# Mutating an antibody Fv against UPF0235 protein NSJP_0417

The binder covers a patch of Nitrospira UPF0235 protein NSJP_0417 made of alanine-rich helical surface and neighbouring loops, dotted with aspartates and arginines.

Target: MTTSLLCDGKDGTVLTIHLQPKSSRTAWVGKRGDALKVRVAAAPVDGEANDALIAFLAGEFDVAARAISIESGFTGRRKRLLIRGVSARQLEARLSRYGWW

Starting Fv: VH: EVQLQESGPSLVKPSQTLSLTCSVTGDSLTYDDLSWIRKFPGNKLEYMGYIDFNGKTDYHPSLKSRISITRDTSKNQYYLQLNSVTTEDTATYYCARGNLKYWGQGTSVTVSS VL: DIVLTQSPATLSVTPGDSVSLSCRASQSVSKFLHWYQQKSHESPRLLIKYLYYSLSGIPSRFSGSGSGTDFTLSINSVETEDFGMYFCQQSKTDIYTFGGGTKLEIK

Here is the predicted structure of the unmutated complex.
Amino acid sequence: MTTSLLCDGKDGTVLTIHLQPKSSRTAWVGKRGDALKVRVAAAPVDGEANDALIAFLAGEFDVAARAISIESGFTGRRKRLLIRGVSARQLEARLSRYGWW
Amino acid sequence: EVQLQESGPSLVKPSQTLSLTCSVTGDSLTYDDLSWIRKFPGNKLEYMGYIDFNGKTDYHPSLKSRISITRDTSKNQYYLQLNSVTTEDTATYYCARGNLKYWGQGTSVTVSS
Amino acid sequence: DIVLTQSPATLSVTPGDSVSLSCRASQSVSKFLHWYQQKSHESPRLLIKYLYYSLSGIPSRFSGSGSGTDFTLSINSVETEDFGMYFCQQSKTDIYTFGGGTKLEIK
């Protein structure tokens, strides 16, 4: 896994996301350089898009929403999220079914 | 596959301490929360609290003064202690993991003289 | 505390009917709403997480919808195995809350 996409963090893994709001549904788009792109079915207002992203990631990684925090990019499209309680290896295993690597 | 099993007494007297154990198997590498939930007579569910992978706890406000959730990571066991029980604590008690995806079978506890 | 109110309390139907179960939150829970089934003498079974995402093995006749404060679990063409209790649960706050449940029973 690339060092910028999934990085070990304190008590978990840091995931770099590029967020695309105002989509018809929430879904993975794919790998984009050092980030994974997610489209969300939410308006580009701060709370809605971030909530949609957190709910999506929590569902995809089978973790509680409270385990996910936005470490940087709260108001921007490029976000770094800490996902506590899971390793980079576990997240990579979950994402491997999409064939991006 | 993750498996959970609750154990402990089925009958506890008022004012005593209820102590339950949750034994977890099949999850040696997951850093996950362990939650305790109870179901009262009449099918009402109450989330009691959790312990996270670092040992940090948080509890339902109505229980904070008398609840303790602890663990022994070497045994992969988790413990619920509820002090000063009353008949209103009569319920089926569950432990759950995987953000409430995996539940134990439940253990029925009656608080009665 | 966020209160979840489920309606109706009991829903009597014939197999083959399509039904909708309502869950309303006292304040917004955003997308952090989940649905469980509990049959007699069984533990709760997570059906749908985060509004829309069915767990593996859940029949496609189950679907979730809603947003914010108003949420619906839909069951298209109820089967005999579907009878039991249904609960909603919010995870917006660290201490979760459950709805009071809807009992789905045979008419």

Every structure and binding verdict here comes from computation, with no experiment behind it. Numbering is sequential along each chain. Binder residues carry VH or VL, and all others are the target's. Each mutant is built on and compared with the template, the best design so far.

## Mutant 1

A quick pass on VH p.Lys101Glu, VL p.Lys49Ser and VL p.Lys92Tyr predicts weaker binding. VH Lys101 and VL Lys49 normally form salt bridges with target Asp62, and VL Lys92 with Asp51. The mutant has no reliable pose, plausibly because it removes all three bridges and brings an acid toward Asp62.

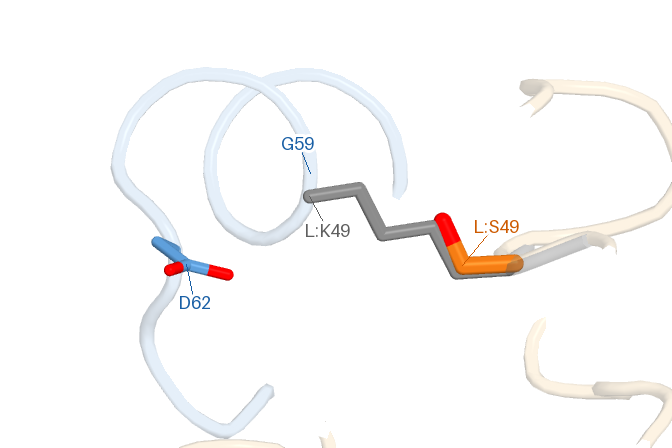
VL p.Lys49Ser overlaid on the template pose by Gly59 and Asp62, with the old side chain gray, the new orange and target residues blue. Here and below, any dashes link polar atoms that lie close in one sampled model; the text counts only contacts that most of the models share.

## Mutant 2

The VL p.Tyr50Lys variant's predicted grip is far looser. The tyrosine lies against target Ala55, Ala58 and Gly59, whereas the lysine mutant cannot be placed confidently. Such small residues probably offer a flat shelf that suits a ring better than a flexible, charged chain.

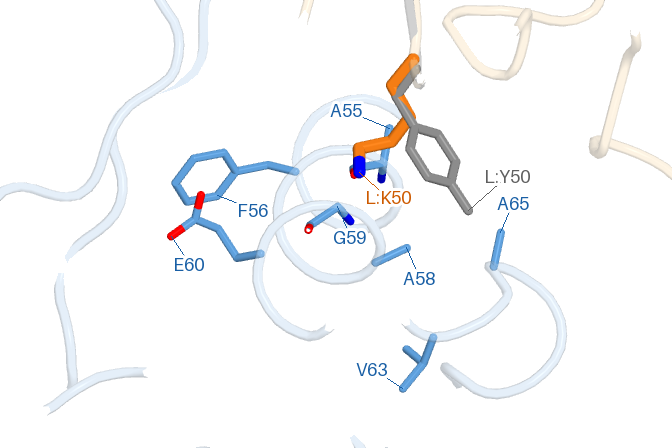
VL p.Tyr50Lys overlaid on the template pose near Ala55, Ala58 and Gly59.

## Mutant 3

With VH p.Tyr31Thr, VH p.Phe53His and VL p.Lys31Pro, predicted binding improves. VH His53 keeps the phenylalanine's packing on Asp11, Arg84 and Gly85 and adds a hydrogen bond to Asp11. VH Thr31 trades Gly85 contacts for Val63, and VL Pro31 rests on Asp51 and Ala55 instead of Ala52. Although hydrogen bonds to Gln90 and Asp51 disappear elsewhere, the trio enters the template, with the credit shared.

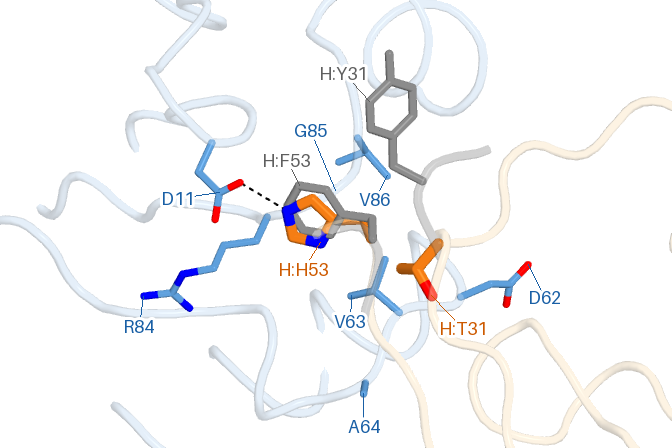
VH p.Phe53His and VH p.Tyr31Thr near Asp11, Val63, Arg84 and Gly85.

## Mutant 4

VH p.Thr30Lys looks harmful to modelled binding. Neither side chain touches the target consistently here, so the contacts leave the drop unexplained.

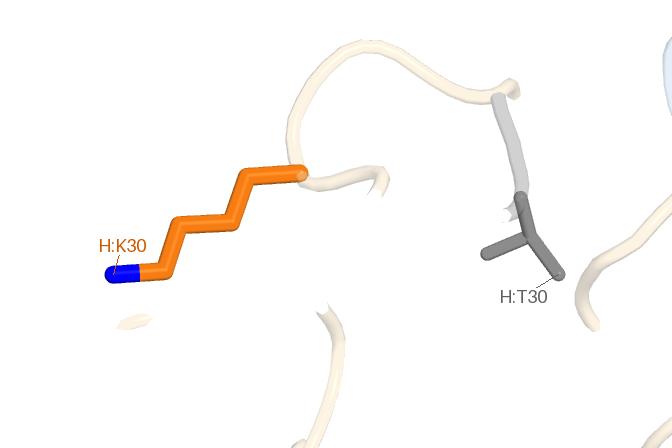
VH p.Thr30Lys with the old binder overlaid on the new pose, and no target residue close enough to draw.

## Mutant 5

The VL p.Tyr96Ser variant is predicted to hold on more loosely. Tyrosine both packs against target Arg66 and hydrogen-bonds to it, while serine, despite its hydroxyl, apparently lacks the reach. VH Tyr47 also loses its bond to Arg66, suggesting that the residues around this arginine support one another.

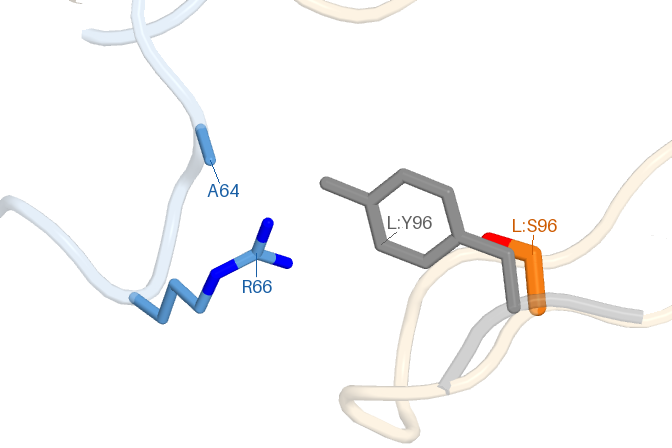
VL p.Tyr96Ser beside Ala64 and Arg66.

## Mutant 6

With VL p.Ser91Asp, computed binding improves greatly, and this becomes the template. The serine has no stable target contact and the aspartate only grazes Ala65. Extra negative charge in the vicinity of Arg66 might help, but no direct contact accounts for so large a gain.

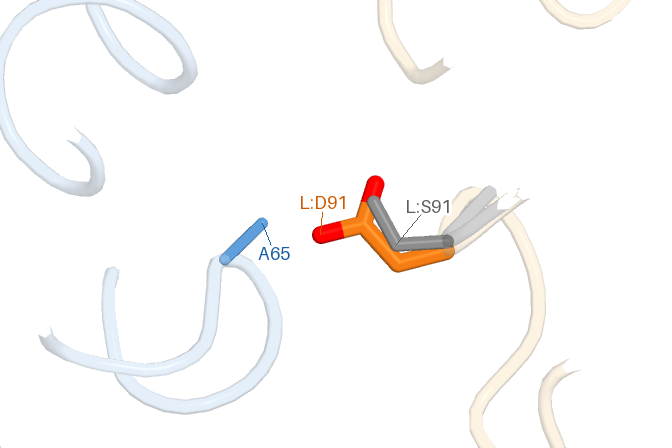
VL p.Ser91Asp next to Ala65.

## Mutant 7

A first look at VH p.Ser35Asn with VH p.Asn99Asp predicts poorer binding. VH Asn35 turns a glancing contact with Arg66 into a hydrogen bond, and VH Asp99 still sits on Val63 and Ala64. However, VL Lys49 lets go of Gly59 and VH His53 stops packing on Asp11, which may outweigh the new bond.

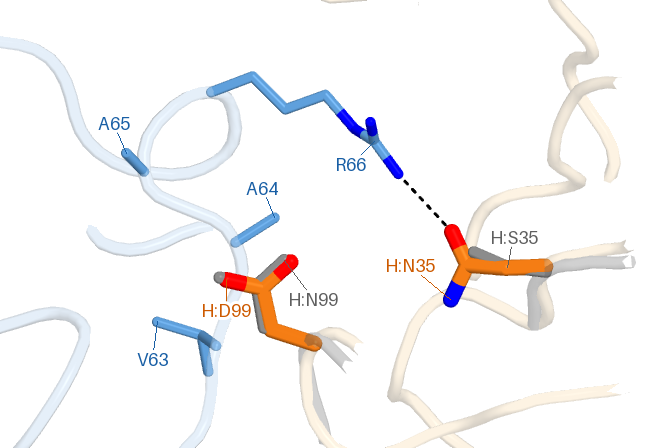
VH p.Asn99Asp and VH p.Ser35Asn near Val63, Ala64 and Arg66.

## Mutant 8

The modelled grip of VL p.Lys49Arg plus VL p.Tyr53Thr is tighter, and both join the template. Arginine preserves the lysine's salt bridge to Asp62 and its hydrogen bond to the Gly59 backbone, while threonine gives up a marginal contact with Thr26. The broader guanidinium group may serve both partners better, though neither mutation is tested alone.

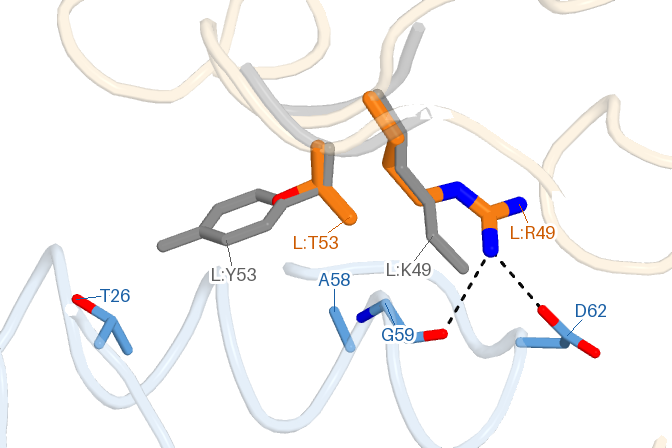
VL p.Lys49Arg and VL p.Tyr53Thr with Thr26, Gly59 and Asp62.

## Mutant 9

With VH p.Tyr50Phe, VL p.Pro31Leu and VL p.Phe32Trp, predicted binding weakens. VH Phe50 still packs on Arg66, and the larger VL side chains reach more helix, adding Ala52, Ile54 and Ala55. Yet VL Tyr50 slips off Gly59, so the extra bulk may disturb a neighbour's fit.

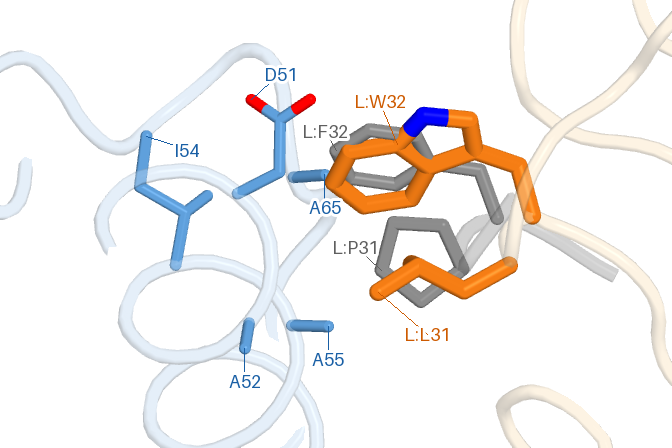
VL p.Phe32Trp and VL p.Pro31Leu against Asp51, Ala52, Ile54 and Ala55.

## Mutant 10

Together, VH p.Thr30Gly, VL p.Phe32Ile and VL p.Asp94Asn seem to hurt computed binding badly. VH Thr30, which by now rests on Asp62, loses that contact as glycine. VL Ile32 merely brushes Ala55, where the ring covered Asp51 and Ala65. VL Asn94 keeps its backbone bond to Arg66 but drops a complementary charge, so any of the three could contribute.

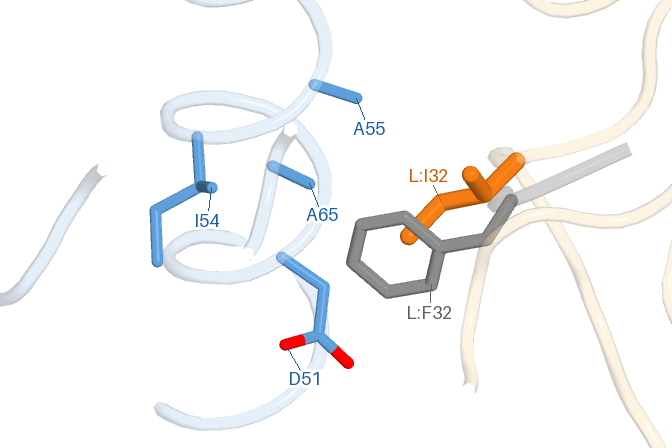
VL p.Phe32Ile near Asp51, Ala55 and Ala65.

## Mutant 11

The variant carrying VH p.Leu29Tyr, VH p.Asn99Tyr and VL p.Asp91Asn has a much looser predicted grip and no trustworthy pose. In the template, VH Leu29 lies on Ala93 and Arg94, and VH Asn99 on Val63 and Ala64. Rings may crowd those spots, and neutralising VL Asp91 may undo its earlier benefit.

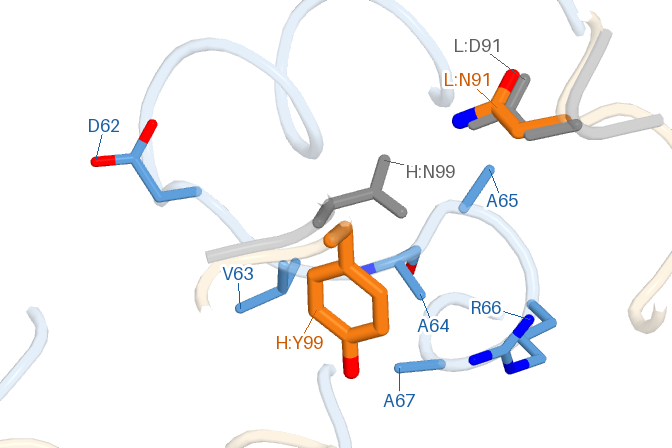
VH p.Asn99Tyr and VL p.Asp91Asn overlaid on the template pose near Val63, Ala64 and Ala65.

## Mutant 12

With VL p.Ser30His, VL p.Phe32His and VL p.Asp94Glu, modelled binding falls sharply and the placement becomes uncertain. The original residues respectively skim Asp51, cover Asp51 and Ala65, and hold Arg66. A polar ring may suit Ala65 poorly, and glutamate's extra length may misplace the charge.

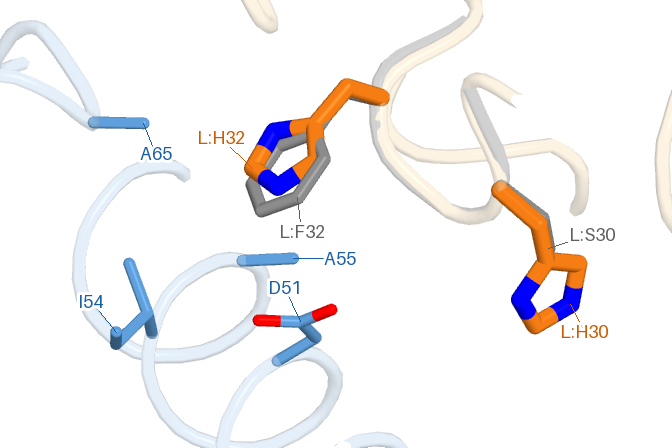
VL p.Phe32His and VL p.Ser30His overlaid on the template pose near Asp51 and Ala65.

## Mutant 13

VH p.Leu29Met, VH p.Gly98Tyr and VL p.Phe32Leu look very damaging to predicted binding. VH Met29 moves from Ala93 and Arg94 to Gln90. VH Tyr98 presses on Asp62, which glycine hardly reached, and VL Arg49 loses its bond to Gly59. VL Leu32 makes only faint contact with Ala55 and Ala65, hinting again that a branched chain cannot replace this ring.

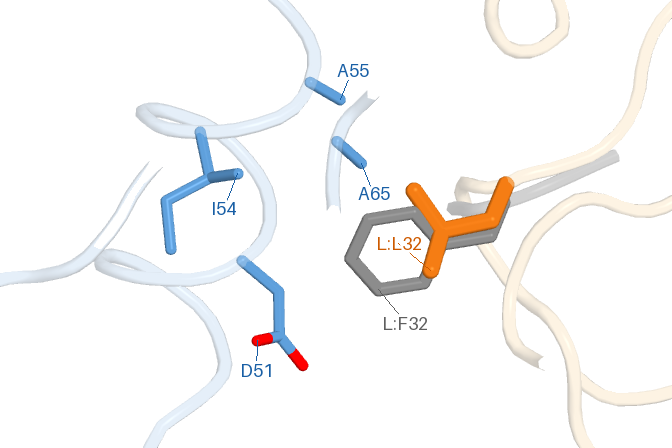
VL p.Phe32Leu near Asp51, Ala55 and Ala65.

## Mutant 14

The expected grip of VH p.Asn99Tyr plus VL p.Pro31Arg is far looser. VH Tyr99 shifts from Val63 and Ala64 to Asp62 and Val63, and the salt bridge from VH Lys101 to Asp62 breaks, perhaps through crowding. VL Arg31 lies on Ala52 and Ala55 without pairing with Asp51. A restored hydrogen bond from VL Ser30 to Asp51 does not compensate.

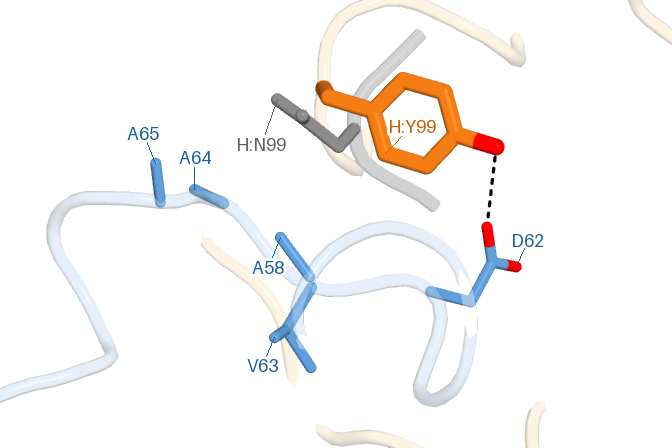
VH p.Asn99Tyr beside Asp62, Val63 and Ala64.

## Mutant 15

With VH p.Leu29Lys and VH p.Asn99Ser, predicted binding holds about steady, and the template stays. VH Lys29 leaves Ala93 and Arg94 and just reaches Gln90, while VH Ser99 keeps Val63 but loses Ala64. Those lost contacts appear dispensable, at least in this combination.

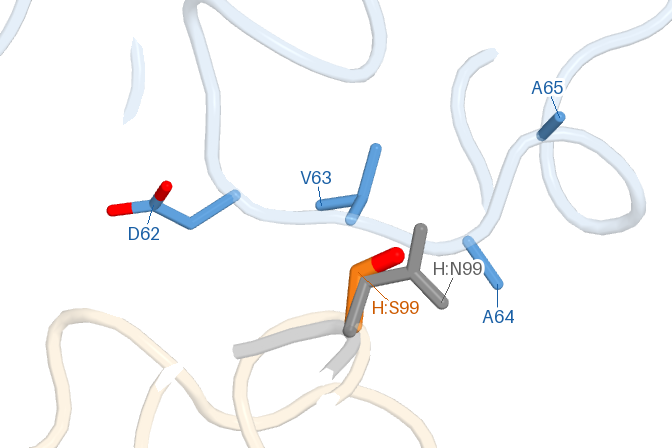
VH p.Asn99Ser beside Val63 and Ala64.

## Mutant 16

A quick check of VH p.Tyr50Trp with VL p.Tyr96Ile predicts a large loss of binding. VH Trp50 still lies against Arg66, but VL Ile96 scarcely meets it and cannot supply the tyrosine's hydrogen bond. VH Tyr47 and VL Asp94 lose their bonds to Arg66 too, so the whole pocket seems to loosen.

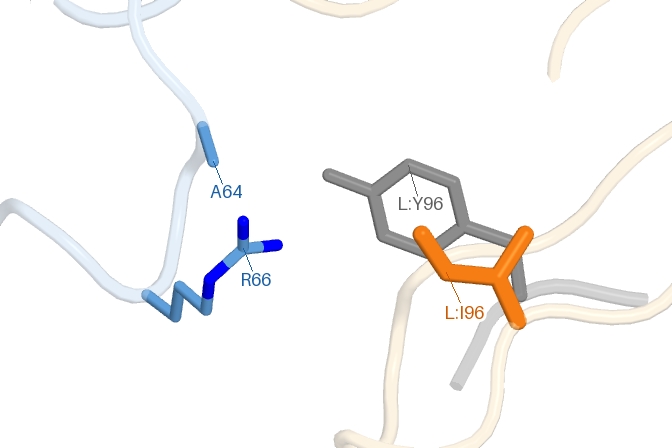
VL p.Tyr96Ile beside Ala64 and Arg66.

## Mutant 17

The variant with VH p.Thr31Val, VH p.His53Ser and VH p.Asn99Phe is predicted to grip far more weakly, with no dependable pose. Template VH Thr31 now hydrogen-bonds to the Gly85 backbone and packs on Val86. Valine lacks its hydroxyl, serine lacks the ring that spans Asp11, Arg84 and Gly85, and phenylalanine brings bulk toward Val63. Each is a plausible cost.

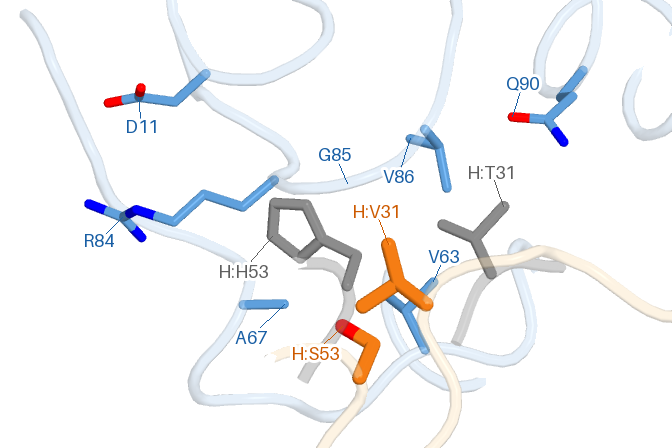
VH p.Thr31Val and VH p.His53Ser near Asp11, Arg84, Gly85 and Val86.

## Mutant 18

With VH p.Asp33Gln and VH p.Asn99Tyr, computed binding weakens severely and no convincing pose emerges. Neutral glutamine cannot reproduce the aspartate's salt bridge to Arg66, and tyrosine may again be too large for the spot by Val63 and Ala64.

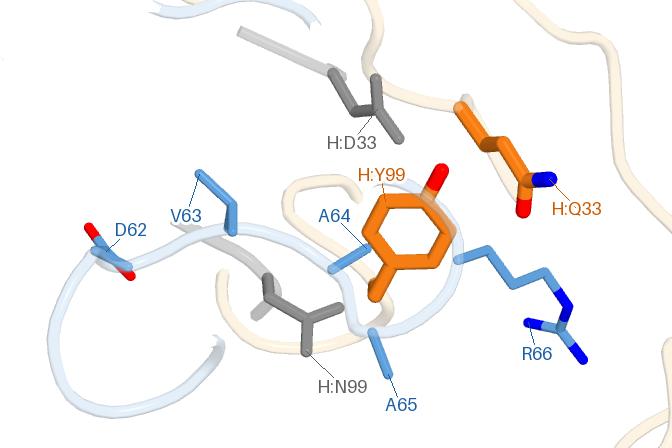
VH p.Asn99Tyr and VH p.Asp33Gln overlaid near Val63, Ala64 and Arg66.

## What the target wants

The best design is mutant 8, with a confidently modelled interface and far better predicted binding than the start. It carries VH p.Tyr31Thr and p.Phe53His, plus VL p.Lys31Pro, p.Lys49Arg, p.Tyr53Thr and p.Ser91Asp.

Final Fv: VH: EVQLQESGPSLVKPSQTLSLTCSVTGDSLTTDDLSWIRKFPGNKLEYMGYIDHNGKTDYHPSLKSRISITRDTSKNQYYLQLNSVTTEDTATYYCARGNLKYWGQGTSVTVSS VL: DIVLTQSPATLSVTPGDSVSLSCRASQSVSPFLHWYQQKSHESPRLLIRYLYTSLSGIPSRFSGSGSGTDFTLSINSVETEDFGMYFCQQDKTDIYTFGGGTKLEIK

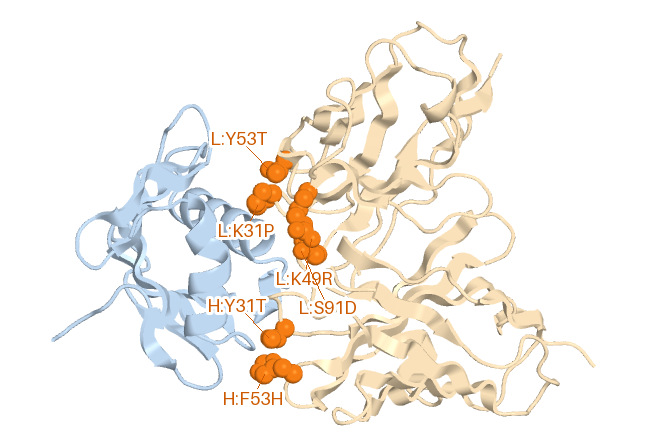
The final complex, with the target pale blue, the binder pale orange and side chains changed from the start as orange spheres.

The predictions favor enclosing target Arg66 with acids (VH Asp33, VL Asp94) and tyrosines (VH Tyr47, VH Tyr50, VL Tyr96), and keeping VL Asp91 by Ala65. Asp62 suits positive partners, VL Arg49 and VH Lys101. The small residues from Ala55 to Gly59, along with Ala65, suit the rings of VL Tyr50 and VL Phe32. Around Asp11 and Gly85, the models prefer groups that both pack and hydrogen-bond, such as VH His53 and VH Thr31.

The clearest things to avoid are lysine at VL 50, serine at VL 96 and lysine at VH 30, each unfavorable alone. On weaker evidence from combined mutations, the predictions also discourage aromatics at VH 99, replacing VL Phe32 and removing salt-bridge charges.